The binder covers a largely helical surface of a transglycosylase SLT domain-containing protein from the Enterobacter cloacae complex, a patch of aliphatic and aromatic side chains bordered by loops and lysines. Every structure and binding effect described here is a computed prediction, not a measurement.

The target sequence is TLSVSWSHYPIAKVESGMNPHAVGWNHDGTRDVGLMQINSSHFSELERQGIDENQLINEPCTSIMVGASILSGMINVYGYNWEAVGAYNAGLKKENYPQRMRYAHKVWAKYQQIKSGK

The starting design, a 72-residue minibinder, is MSEAARALKFLRDIMRENGFSDEFYLALLIIMYLKLSDRIEDDDDDDDDDDDEAEELLEEVEEIIREYVASQ

Co-folded model of the target and the binder:
């Protein structure tokens, strides 16, 4: 899933900044943690790479890098398009297509707002 | 610039080095913006100090997005 080896990059760990008490519990028993709301379904693979949940919660830089790797994986599945963006949020299940597209629209709307803002 | 914003700009360099487009980087920034915005919006009664740090990061992320758009 991760196509880039992050261990070769000297990215400073952020030890202050956002304390994301943003642990969101999902109806399916999973949770989303940290700045990029990384779903717990990724945790086994992340642990194999030396990344634990506390890093995702307390290190914004780590959360961002992991989020980038997850989005890259969605692009590999769907191509470079809005469904890949939606899949970051709603996952890959066939029945979740409406949820993927709702999230994609939310991303598009925010992009338009920022582009038109000051 | 916060350490997070500095890390985001460093991440752009890493992604370019590995062949990822700036559009992919932009999509990631927008996702981060939404996640951060949702956290701030959900936290109506919190201390303003926590909101200040989050709002500062939002502003830095927004500026990076605007910089990209302006360069197109």
């Amino acid at each position: 899933t991760l196509s880039v080896s992050w261990s070769h990059y000297p990215i400073a760990k952020v030890e202050s900044g956002m304390n994301p008490h943003a642990v969101g519990w999902n109806h399916d028993g999973t949770r989303d943690v940290g700045l990029m709301q990384i779903n717990s379904s990724h945790f086994s693979e992340l642990e194999r790479q030396g990344i634990d949940e506390n890093q995702l919660i307390n290190e914004p830089c780590t959360s961002i890098m992991v989020g980038a790797s997850i989005l890259s994986g969605m692009i590999n599945v769907y191509g470079y398009n809005w469904e890949a963006v939606g899949a970051y949020n709603a996952g890959l299940k066939k029945e979740n297509y409406p949820q993927r597209m709702r999230y994609a629209h939310k991303v598009w709307a925010k992009y338009q707002q920022i582009k038109s803002g000051k | 610039m916060s350490e997070a914003a500095r890390a985001l700009k460093f991440l752009r360099d890493i992604m370019r080095e590995n062949g990822f487009s700036d559009e992919f980087y932009l999509a990631l920034l927008i996702i981060m913006y939404l996640k951060l915005s949702d956290r701030i919006e959900d936290d109506d009664d919190d201390d303003d100090d926590d909101d200040d740090e989050a709002e500062e990061l939002l502003e830095e992320v927004e500026e990076i997005i605007r910089e990209y758009v302006a360069s197109q």

Helix 1 of the binder lies along the target's Tyr9, Pro10 and Ile64. Helix 2 crosses the target's Met36, Leu71 and Val107, and helix 3 meets its Tyr111 and Ile114. Each mutant is made from the best design so far and compared with it.

With I30N, in helix 2, predicted affinity falls. The binder's Ile30 rests against the target's Val107, Lys110 and Tyr111, whereas the mutant cannot be placed reliably. A polar amide probably suits this ring and these hydrocarbon chains poorly.

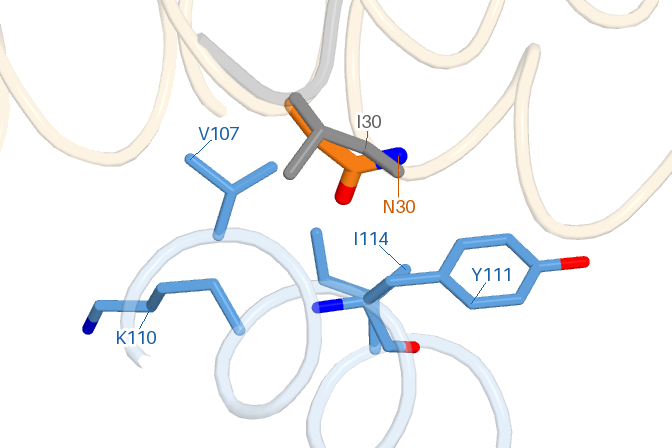
I30N beside the target's Val107, Lys110 and Tyr111, with the old side chain gray, the new one orange and target residues blue. These views use one predicted model apiece and draw its polar contacts as dashes; the text goes by what most predictions agree on, which may be fewer bonds.

D42A, further along helix 2, is predicted to be neutral. Neither aspartate nor alanine makes lasting contact with the target, so the charge seems dispensable.

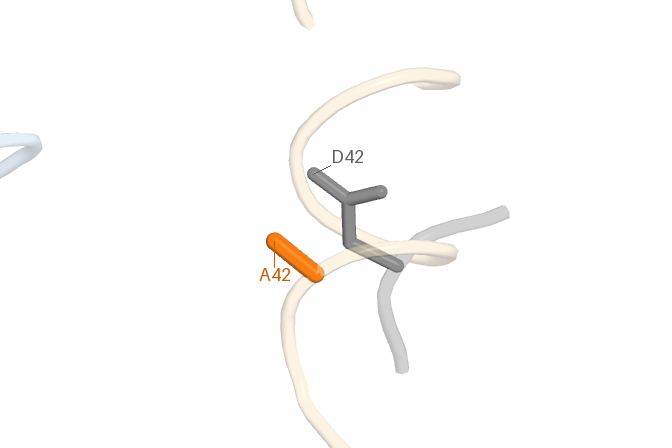
D42A, with no target residue near enough to draw.

A7E, in helix 1, leaves predicted binding unchanged. Alanine only grazes the target's Cys61, and glutamate merely brushes Cys61 and Val14, finding no partner for its charge.

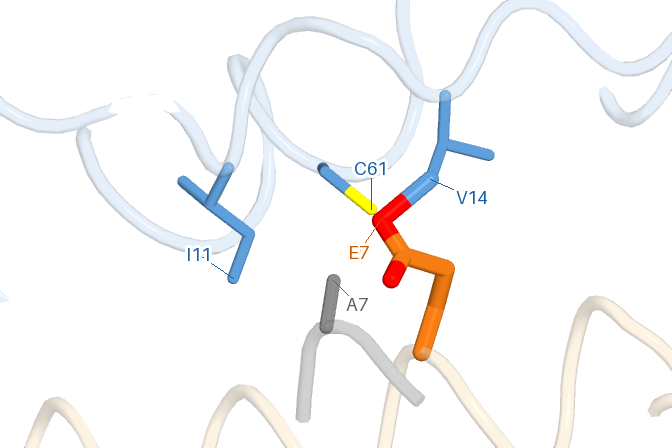
A7E with the target's Ile11, Val14 and Cys61.

For K35I, in helix 2, predicted affinity holds steady. Lysine lies against the target's Gln37 and Tyr88 and hydrogen-bonds to Asn89. Isoleucine gives up that bond but packs against the target's Met36 and Gln37, perhaps a fair exchange.

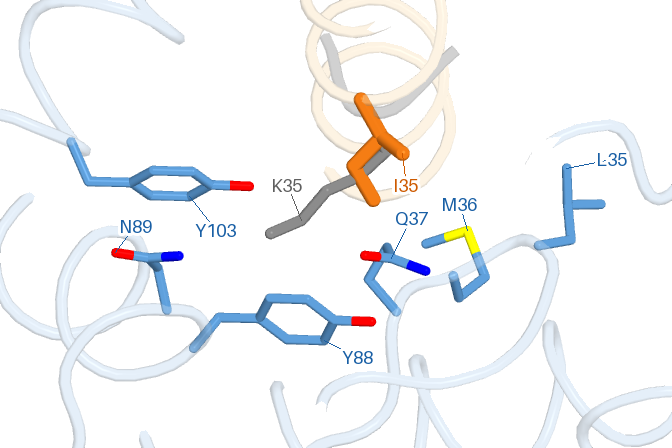
K35I among the target's Met36, Gln37, Tyr88 and Asn89.

L28D is predicted to destabilize the complex. Leu28, in helix 2, sits among the target's Met36, Ala68 and Leu71. No trustworthy pose emerges with aspartate, but stripping water from a carboxylate in such an oily site would be costly.

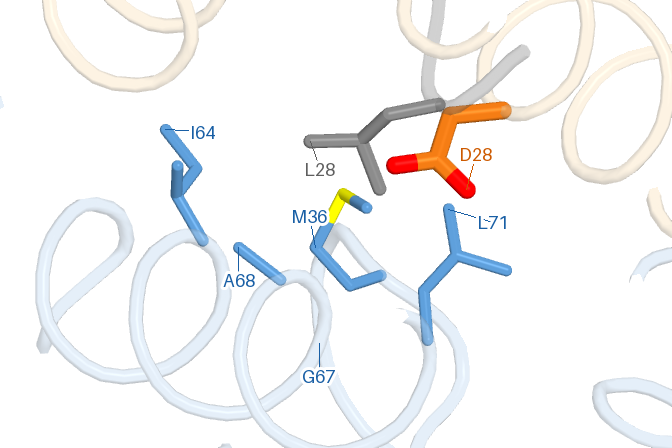
L28D with the target's Met36, Ala68 and Leu71.

V69R, in helix 3, comes out behind in the prediction. Valine contacts the target's Tyr111 and Lys115, while the arginine mutant's placement is uncertain. A long, positive side chain may fit badly beside that lysine.

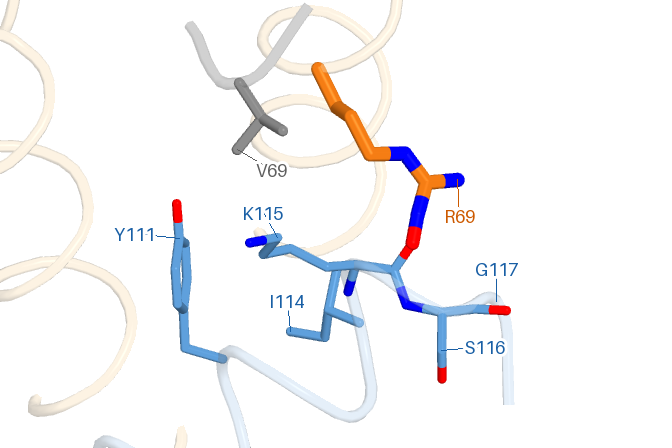
V69R near the target's Tyr111, Ile114 and Lys115.

Predicted binding stays about the same with E3R, at the start of helix 1. Glutamate touches the target's Val14, and arginine instead forms a salt bridge with its Glu15. Ion pairs at an interface's edge compete with water, which may explain the lack of gain.

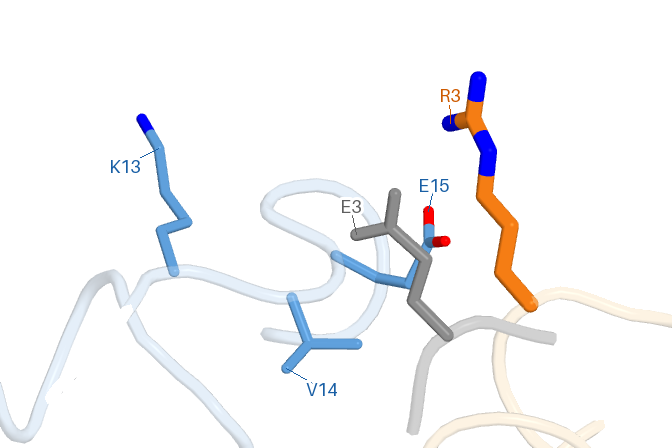
E3R beside the target's Lys13, Val14 and Glu15.

E17I, later in helix 1, is predicted to be neutral. Glutamate only skims the target's Tyr9, and isoleucine finds no consistent contact, so little is apparently lost.

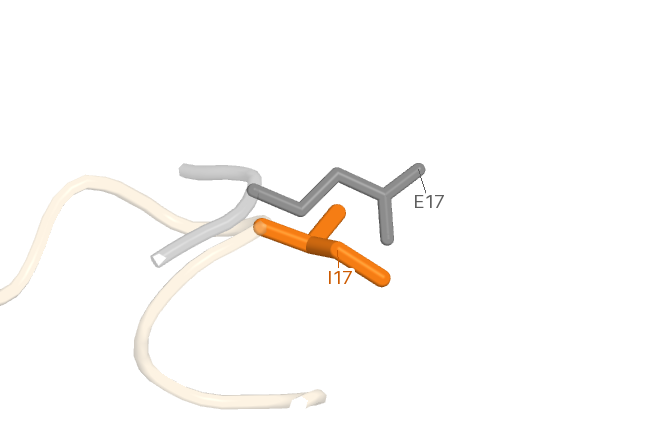
E17I, with the old binder laid onto the new pose and no target residue close enough to show.

With A7Q, predicted affinity rises. Where alanine hardly reached the target's Cys61, glutamine packs against its Met18. The binder's Leu11 also gains the target's Pro60 and Cys61, and the binder's Met15 gains Ala68, though its Phe20 leaves Ser72. Since the similarly long glutamate made no difference, the uncharged amide may be what helps. This mutant becomes the best design so far.

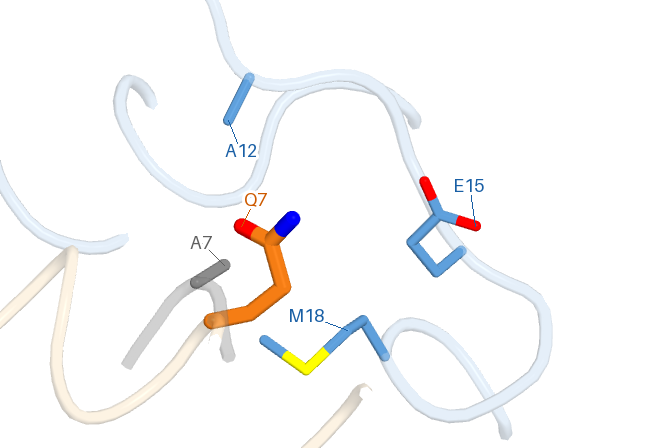
A7Q with the target's Ala12, Glu15 and Met18, the old binder laid onto the new pose.

Together, K35T, D38Q and A54Q are predicted to be deleterious, and the binder shifts. In helix 2, Lys35 now has a salt bridge to the target's Asp32 as well as its bond to Asn89, but threonine keeps only the contact with Gln37. The binder's Asp38 pairs with the target's Lys106, which glutamine scarcely reaches. In helix 3, Gln54 loses alanine's contact with the target's Pro20. The lost ion pairs are plausible causes, but no single substitution can be blamed.

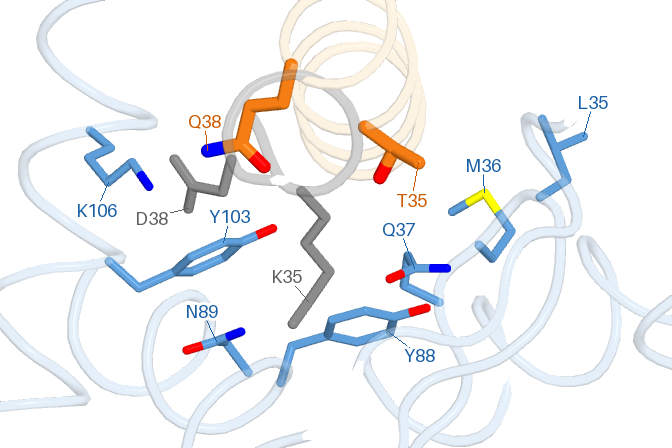
K35T and D38Q with the target's Gln37, Asn89 and Lys106.

F20A, in the loop between helices 1 and 2, reduces predicted binding. Phenylalanine covers the target's Met65 and Ala68. Alanine seems too short to replace it, and helix 1 loses some packing too.

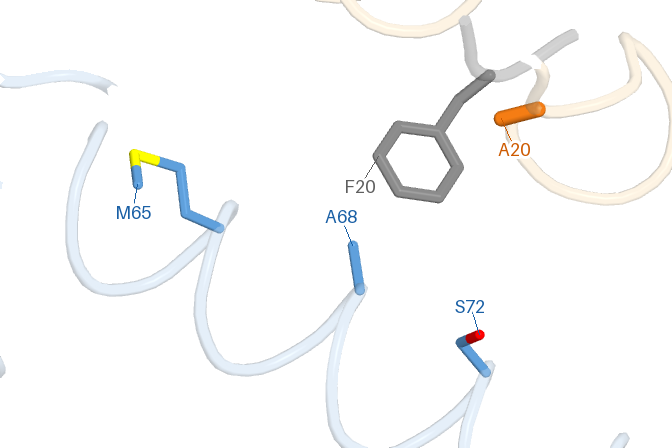
F20A near the target's Met65, Ala68 and Ser72.

The combination of F20M, I30V and M32V is predicted to stabilize the complex greatly. In a shifted pose, the binder's flexible Met20 lies along the target's Ala68, Ser72 and Ile75, rather than Met65 and Ala68. Val30 keeps isoleucine's partners, while Val32, also in helix 2, retains the target's Met36 but releases Leu35. The binder's Gln7 moves to the target's Pro60, Cys61 and Ile64. Slimmer hydrophobic side chains may let the binder seat better, although their separate effects are unknown. All three carry forward in the best design so far.

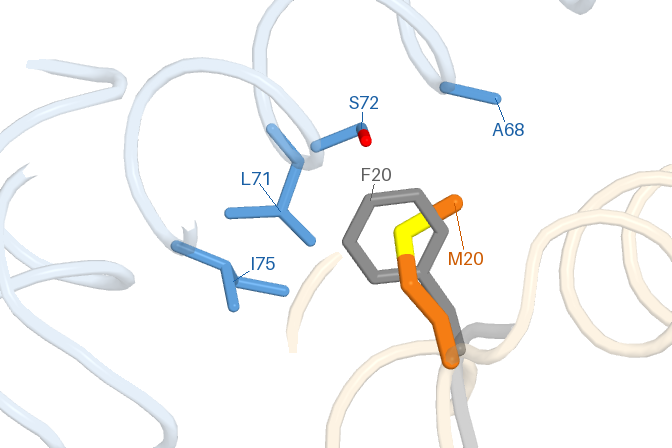
F20M with the target's Ala68, Leu71, Ser72 and Ile75, the old binder laid onto the new pose.

With M20H, V30M and L34Y, predicted affinity falls sharply. The more polar His20 keeps only a glancing contact with the target's Ser72. Met30 trades the target's Val107 and Lys110 for Trp82, keeping Tyr111. Tyr34, in helix 2, adds the target's Tyr103 to leucine's partners, Lys106, Val107 and Lys110. The pose changes and helix 1 loses contacts with the target's Ile64. Poorer loop packing or extra bulk on helix 2 could be responsible.

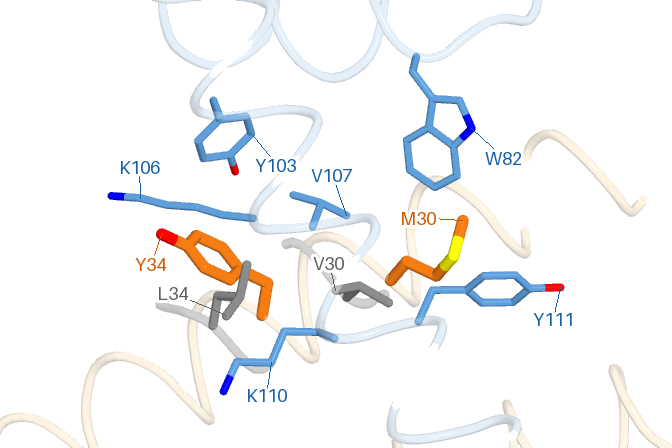
L34Y and V30M among the target's Trp82, Tyr103, Val107 and Tyr111.

L8V, in helix 1, comes out far behind in the prediction. Leucine reaches the target's Leu35, while valine makes no persistent contact. Valine is shorter and less favorable in helices, but the contacts alone hardly explain so large a drop.

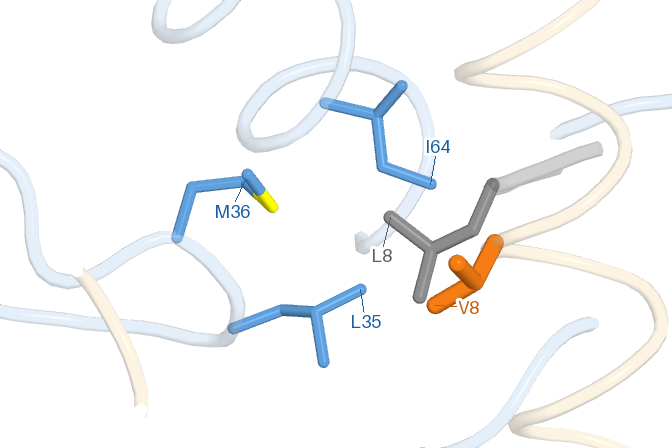
L8V with the target's Leu35, Met36 and Ile64.

K35E is predicted to be strongly deleterious. Lysine's links to the target's Asp32, Gln37 and Asn89 give way to a hydrogen bond with Tyr103 as the binder moves. Because isoleucine was tolerated in the starting design, repulsion from the target's Asp32 is a likelier cause than the loss of lysine alone.

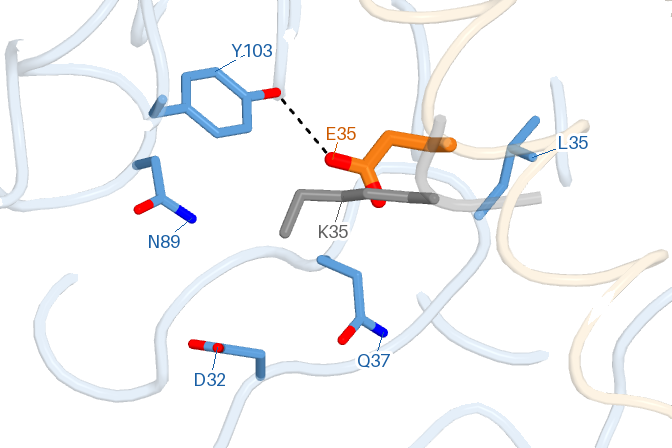
K35E near the target's Asp32, Asn89 and Tyr103.

L28Y improves predicted binding. Leucine here touches the target's Met36, Leu71 and Tyr88. In a shifted pose, tyrosine keeps Met36 and Leu71, adds Ile64, Gly67 and Ala68, and hydrogen-bonds to the backbone of Ile64 and Ala68. The binder's Gln7 also finds the backbone of the target's Pro10 and Ala12. Unlike aspartate, tyrosine can plausibly fill this hydrophobic site while satisfying its polar tip. The substitution is kept.

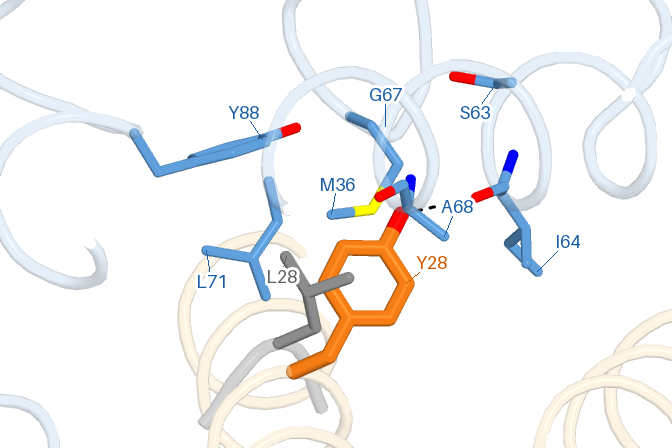
L28Y among the target's Met36, Ile64, Gly67, Ala68 and Leu71.

The best design overall carries A7Q, F20M, L28Y, I30V and M32V. It comes out far ahead of the start in the prediction, with a confidently modelled interface.

Its sequence is MSEAARQLKFLRDIMRENGMSDEFYLAYLVIVYLKLSDRIEDDDDDDDDDDDEAEELLEEVEEIIREYVASQ

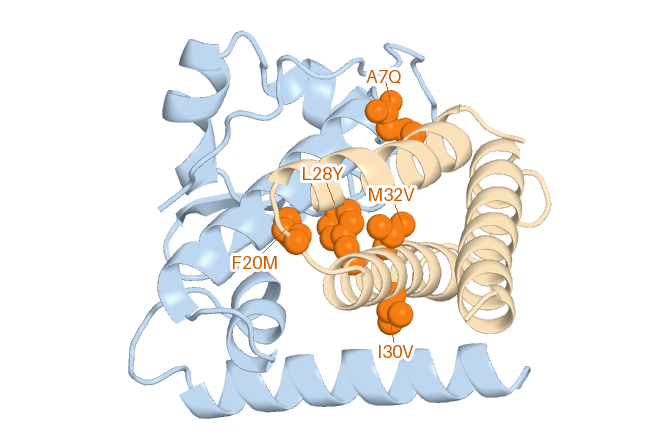
The final complex, target pale blue and binder pale orange, with side chains that differ from the start as orange spheres.

For this target, the predictions favor a hydrophobic core on helix 2 with a few well-placed polar groups. Binder position 28 does best with tyrosine against the target's Met36, Ile64, Ala68 and Leu71, and position 30 suits a branched aliphatic side chain against Val107 and Tyr111. Loop position 20 needs a long hydrophobic side chain, with methionine favored in combination with Val30 and Val32. Helix 1 prefers glutamine at 7 and leucine at 8, and helix 3 prefers valine to arginine at 69. Binder positions 3, 17 and 42 tolerate the changes tried. The predictions argue against a buried charge at 28, a polar amide at 30, shortening 8 or 20, and an acid at 35 near the target's Asp32.